The target is a bacterial N-acetyltransferase domain-containing protein.

Target sequence: MAAPLNVAERLGLPRVGGRFRLEAGPEPRGPVLVVSLEDGQVAGTIGLEEGEGPSALLIRSLCIEEGRRSYGAGSEAARLLLRAAFTSDFRTVRAWAPGERGLALYFWVRMGLRPLHGEGPDGGIWLERRRAE

Starting minibinder: EASKIFKKFLKMLIKALFKKKNMTPEEKASILASAYWKVSRSGKGSSPEVKEILDILYELLLELAEETDDDDDF

In silico complex, binder last:
Amino acid sequence: MAAPLNVAERLGLPRVGGRFRLEAGPEPRGPVLVVSLEDGQVAGTIGLEEGEGPSALLIRSLCIEEGRRSYGAGSEAARLLLRAAFTSDFRTVRAWAPGERGLALYFWVRMGLRPLHGEGPDGGIWLERRRAE
Amino acid sequence: EASKIFKKFLKMLIKALFKKKNMTPEEKASILASAYWKVSRSGKGSSPEVKEILDILYELLLELAEETDDDDDF
Repeated sequence: MAAPLNVAERLGLPRVGGRFRLEAGPEPRGPVLVVSLEDGQVAGTIGLEEGEGPSALLIRSLCIEEGRRSYGAGSEAARLLLRAAFTSDFRTVRAWAPGERGLALYFWVRMGLRPLHGEGPDGGIWLERRRAE
Repeated sequence: EASKIFKKFLKMLIKALFKKKNMTPEEKASILASAYWKVSRSGKGSSPEVKEILDILYELLLELAEETDDDDDF
């Protein structure tokens, strides 16, 4: 792999699906933008990092703008990201669920991630999904 | 054996309680996820018993996810 590829480049952004397009943000290591296909406006952001191995992706945050949290918007954005990751060279994706927000854990389970045992720092839980082959 | 029977029994009891209380999918998810978090936080996460309870809760969350639409955001 070429040395300067960032996460957005590795994901092959932009990627389109459903109501959204995922786009690289203005900063090379900044969040990915969730752009509404309906009006071309940014509907949200996804914070991403490379994991410890070359095939691991970490979802640090997923945020849809308050006024755009229409029916299933977060789920559609997340599914589009997961599809992009698993059709690129990523084999694992991890996401963070803060402990006091129980619906975050359920959200990631709905996206097909499995909770990792035991320890989340500060009362949270990591979840993980591996590529099916 | 007895562990498998206990697991099936506990899942059946939780589902029956959810049905008797007429809980919404969001209420079920909130309860199951909160329970998962509390058990995970107990500091006993490596014990076989705690891992089994966590597996039960995860399986119930997964079954709930397969039954409902994706309409939640955060």

All structures here are modelled, and each verdict on binding comes from computation rather than measurement.

## Round 1: Y58F, D70F

The starting design is the first parent. Its Y58 rests against target V109, R114 and P115, while its D70 forms salt bridges with target R79 and R110. With both substitutions, predicted binding is weaker. F58 keeps the same neighbours but F70 finds no steady partner, so the lost charge pairing is the likelier cause.

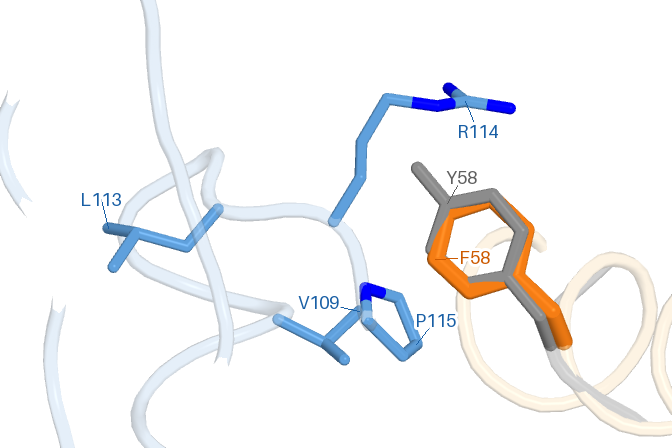
Y58F beside target V109, L113, R114 and P115, with the old side chain gray, the new one orange and target residues blue. The close-ups each come from a single predicted structure, whose polar contacts are dashed; some don't hold up in repeat predictions, and the text doesn't count them.

## Round 2: L54V, L64R, D72N

Binder L54 lies against target H117 and binder L64 against target Y106; D72 only grazes the target. Predicted affinity falls sharply, and the variant cannot be placed reliably. Trading a leucine's nonpolar contact for a charge may hurt, but no substitution is isolated.

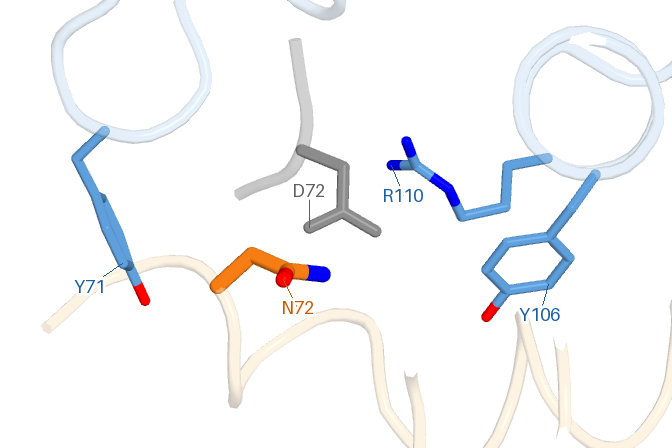
D72N, overlaid on the parent's pose, with target Y71, Y106 and R110.

## Round 3: A65F, F74M

Binder A65 sits against target Y106 and R110, and the binder's terminal F74 against target A104 and F107. The pair is predicted to diminish binding. F65 keeps both partners and adds a backbone hydrogen bond to Y106, but M74 disengages and binder D70 loses its bridge to target R79. Extra bulk at 65 may disturb the binder's tail, though the contacts leave the cause open.

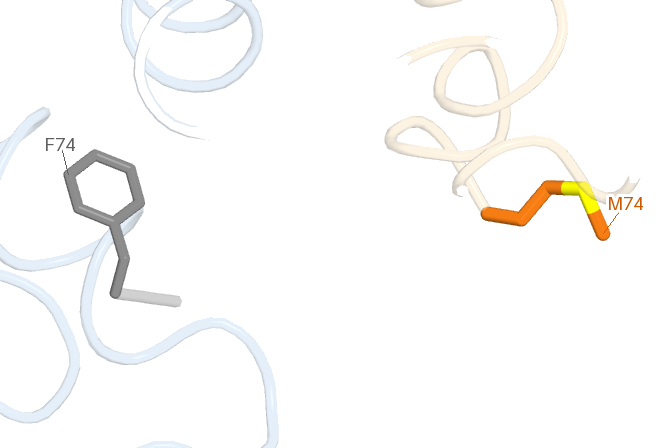
F74M, with the parent overlaid on the new pose and no target residue near enough to draw.

## Round 4: W37I, K51R, F74Y

Binder W37 contacts target G99, G123 and I125, hydrogen-bonding to the G123 backbone. Binder K51 brushes target H117, and F74 meets target A104 and F107. Predicted affinity is essentially unchanged. I37 touches target G99, L105 and I125, Y74 touches target L103 and F107, and R51 has no lasting contact. The tryptophan's hydrogen bond seems dispensable here.

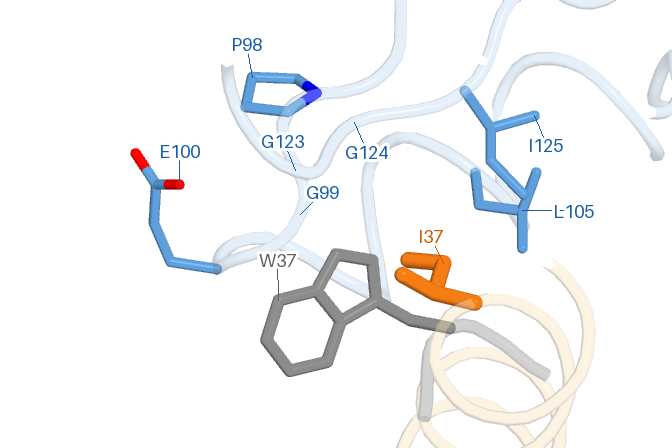
W37I among target residues including G99, L105, G123 and I125.

## Round 5: E26Y, K51T, L61I, F74W

Binder E26 and K51 skim target L103 and H117, respectively; L61 leans on target Y106, and F74 on target A104 and F107. The variant is about level by the score. Y26 now packs against L103, T51 still skims H117, I61 adds target V109, and W74 moves to Y106. Nonpolar gains and losses may cancel.

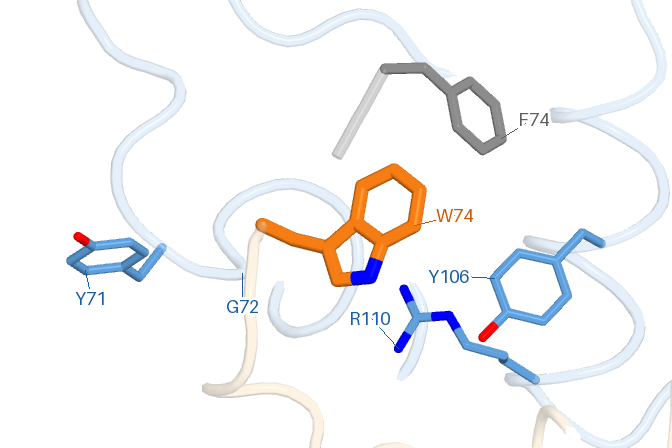
F74W near target Y71, G72, Y106 and R110, with the parent overlaid on the new pose.

## Round 6: W37T, L61E

Binder W37 covers target G99, G123 and I125, and L61 adjoins target Y106. Predicted binding is far weaker, with no trustworthy model of the complex. Glutamate is costly to bury against an aromatic ring, and threonine offers little nonpolar surface, so either could contribute.

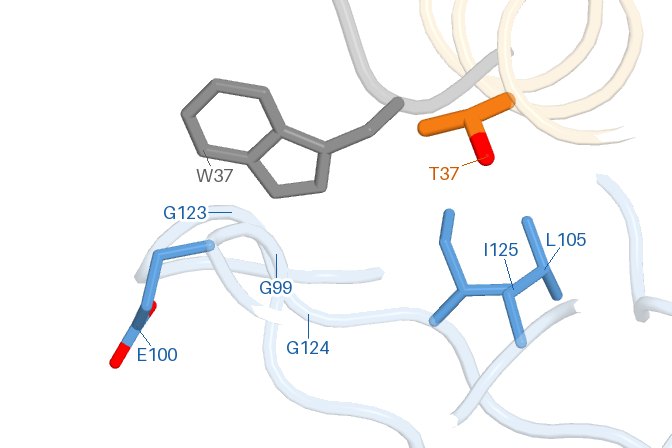
W37T with target residues including G99, L105, G123 and I125.

## Round 7: W37Y, T68F

Both original residues make hydrogen bonds, W37 to the target's G123 backbone and T68 to target Y106. Predicted binding holds steady. Y37 bonds instead to the backbone of target A97 and P98 and packs broadly, including on target L105 and I125. This may offset F68, which hardly reaches Y106.

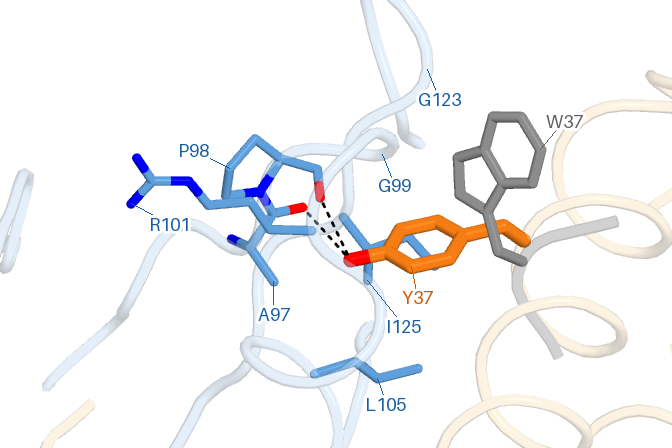
W37Y among target residues including A97, P98, L105 and I125.

## Round 8: A65I, F74W

In the parent, A65 touches target Y106 and R110, and F74 touches target A104 and F107. The variant is inferior by the score. Both new residues keep those partners, I65 adding target V109 and W74 target L103, so the contacts do not explain the decline.

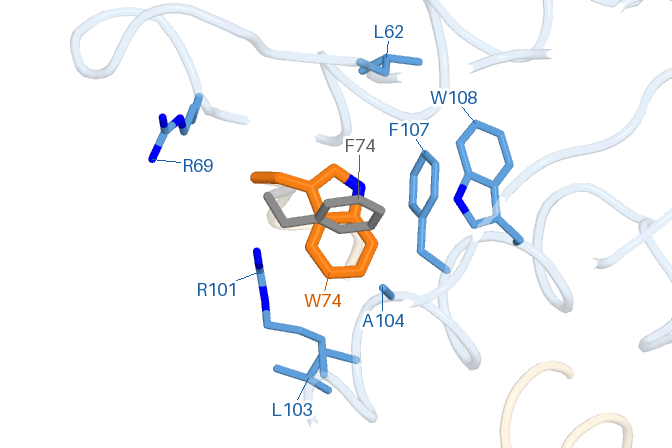
F74W among target residues including L103, A104 and F107.

## Round 9: E26A, D55Y, T68I

Binder E26 grazes target L103, D55 grazes target R114 and H117, and T68 hydrogen-bonds to target Y106. Predicted affinity is lower. A26 and Y55 make no stable contact, and I68 meets Y106 without the bond. Removing an acid near R114 may matter, though the effects cannot be separated.

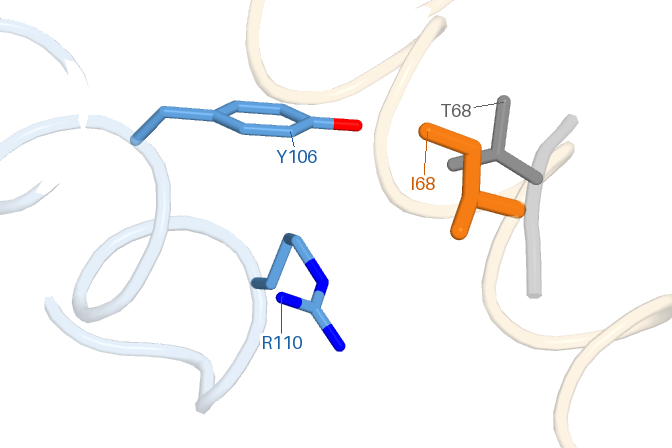
T68I beside target Y106 and R110.

## Round 10: E26D, Y36F, Y58K

Binder E26 lies at the edge of target L103, Y36 packs against target L105, P115 and I125, and Y58 against target V109, R114 and P115. Predicted affinity falls steeply, and no dependable pose emerges. Y58K is a plausible culprit, since it removes a ring and brings positive charge toward R114.

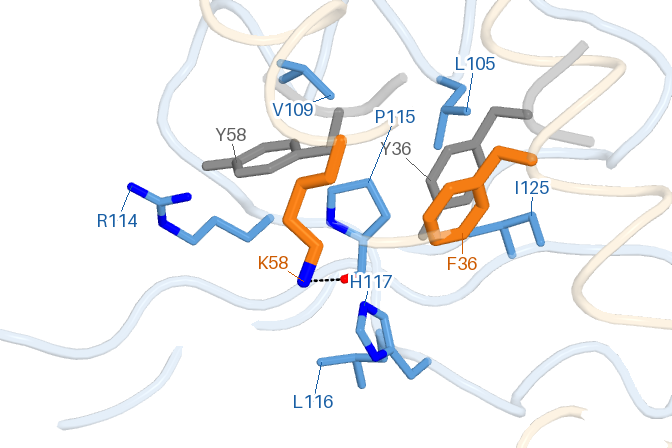
Y36F and Y58K with target residues including L105, V109, R114, P115 and I125.

## Round 11: W37Y, A65K, D72N, F74L

Binder W37 bonds to target G123, A65 contacts target Y106 and R110, D72 is peripheral, and F74 contacts target A104 and F107. Predicted binding is comparable to the parent's. The pose shifts: Y37 again bonds to target A97 and P98, K65 touches R110, and N72 and L74 disengage. Binder D70 also loses target R79, so the tyrosine may be compensating.

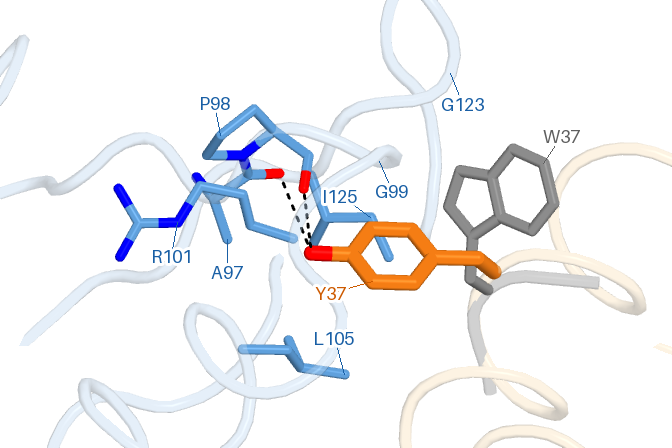
W37Y near target residues including A97, P98, G99 and I125.

## Round 12: E26R, S40H, D73Y, F74Y

The parent is still the starting design. Its E26 brushes target L103 and its S40 target G118 and I125, while D73 contacts target R69 and F74 target A104 and F107. This set is predicted to boost binding and becomes the parent.

R26 packs against L103, H40 against I125, and binder D55 gains a hydrogen bond to target H117. Neither new tyrosine holds a steady contact, suggesting that the benefit comes from the helices.

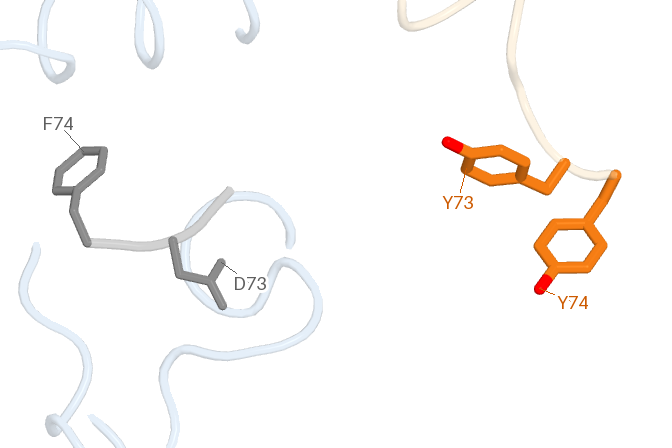
F74Y and D73Y, with the previous parent overlaid on the new pose and no target residue near enough to draw.

## Round 13: I31V, T68D

In this parent, I31 has no steady target contact and T68 only skims target Y106. Predicted affinity rises, and both substitutions are carried forward.

V31 stays out of contact, but D68 hydrogen-bonds to Y106 and engages target R110 through a salt bridge and a backbone hydrogen bond. Binder D70 gains a backbone bond to R110, and binder D71 reaches target G72 and S75. A carboxylate can both accept a tyrosine's hydrogen bond and pair with arginine, which probably anchors the tail.

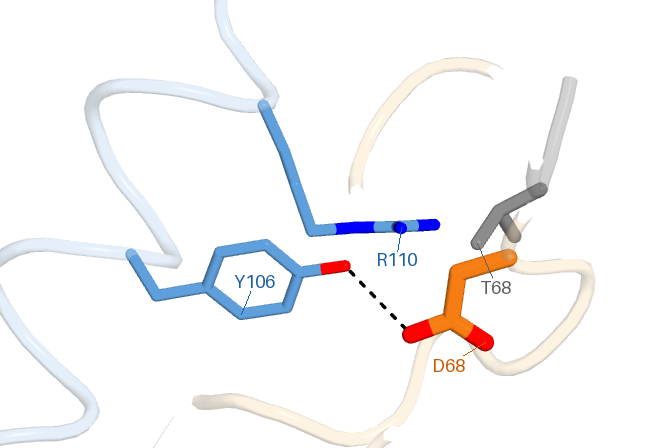
T68D beside target Y106 and R110.

## Round 14: L54Y, Y58M, Y74I

Binder L54 touches target H117, Y58 covers target V109, R114 and P115, and Y74 now nestles among target L62, R101, F107 and W108. The variant is far inferior by the score. Y54 keeps H117, but M58 loses R114 and I74 retains only F107. Binder D55 also loses its bonds to R114 and H117. The two discarded rings likely supplied packing that the replacements cannot match.

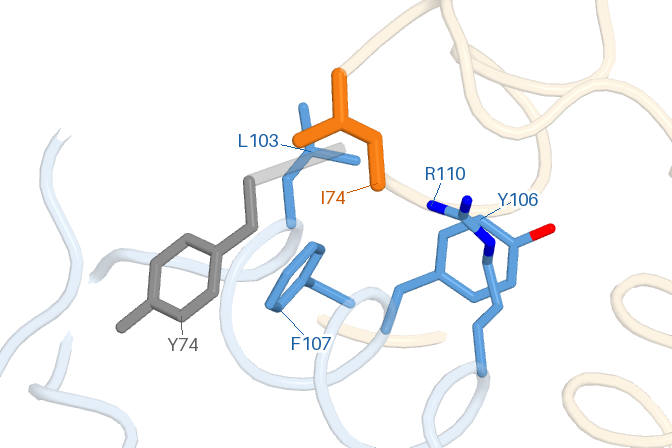
Y74I near target L103, Y106, F107 and R110, with the parent overlaid on the new pose.

## Round 15: W37R, G45F, I56A

The parent's W37 now touches only target G99, while its G45 and I56 lack steady target contacts. Predicted binding is stronger, making this the parent.

R37 hydrogen-bonds to the backbone of target G102, F45 lies on target H117 and G118, and A56 remains uninvolved. Binder H40 gains a bond to the backbone of target L116. Glycines leave the main chain accessible to a hydrogen-bond donor or a flat ring, so R37 and F45 may both help.

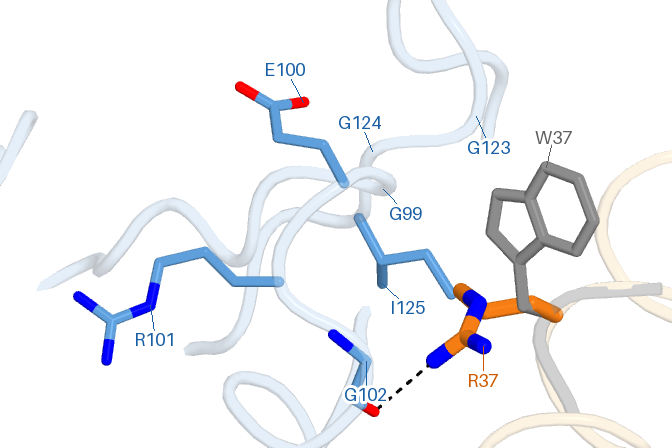
W37R among target residues including G99, G102 and I125.

## Round 16: Y58Q, D68E, D71N

Binder Y58 covers target V109, R114 and P115, and D68 bonds to target Y106 and R110. Binder D71 touches target G72, hydrogen-bonds to target S75 and bridges to target R79 and R110. Predicted affinity is much lower.

Q58 keeps only P115, E68 keeps Y106 without the salt bridge, and N71 scarcely reaches the target. Binder D55 loses its bridge to R114 too. Lost charge pairing and lost ring packing probably compound each other.

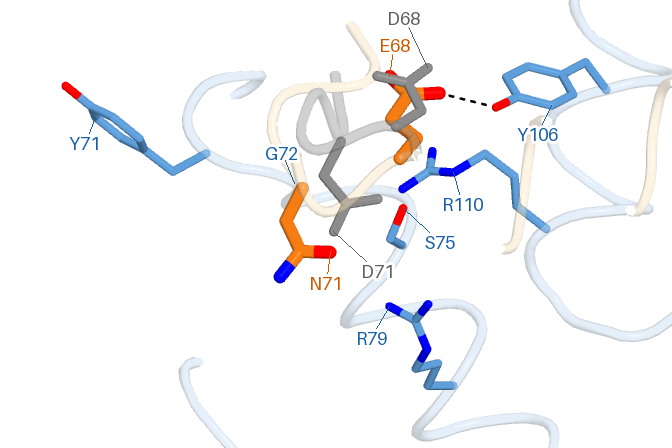
D71N and D68E with target Y71, G72, S75, R79, Y106 and R110.

## The resulting design and what the target favors

The best design comes from round 15 and combines E26R, I31V, W37R, S40H, G45F, I56A, T68D, D73Y and F74Y. Its predicted binding is far stronger than the starting design's, and its interface is modelled with confidence.

Final sequence: EASKIFKKFLKMLIKALFKKKNMTPREKASVLASAYRKVHRSGKFSSPEVKEILDALYELLLELAEEDDDDDYY

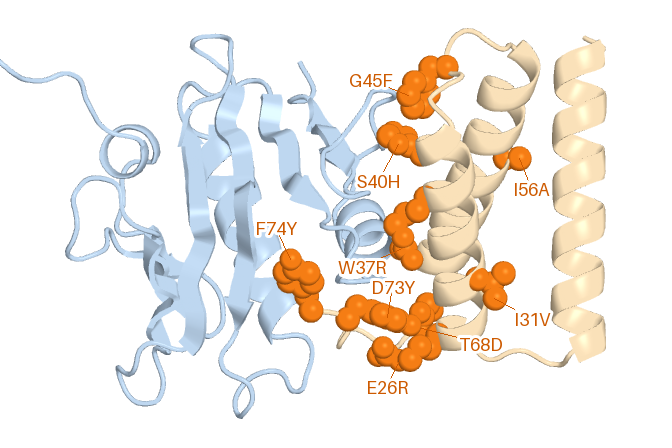
The final complex, with the target pale blue, the binder pale orange and side chains that differ from the start as orange spheres.

The predictions favor a largely nonpolar centre. Binder Y36 and Y58 lay rings across target L105, V109, P115 and I125, while binder A29, L61 and L64 gather around target Y106. At the edges, they favor packing from binder R26 and F45 and hydrogen bonds to the target's backbone from R37 and H40, although position 37 also appears to tolerate isoleucine or tyrosine.

They also favor acids facing the target's arginines: binder D55 for R114, D68 for R110, and D71 for R79 and R110. In the final model, binder Y73 and Y74 add aromatic packing around target F107.

The predictions argue against non-aromatic residues at binder position 58, charges at 61 or 64, large nonpolar residues at 65, and removing the aspartates that pair with arginines. Each of these substitutions came with others, so the preferences at single positions remain inferences.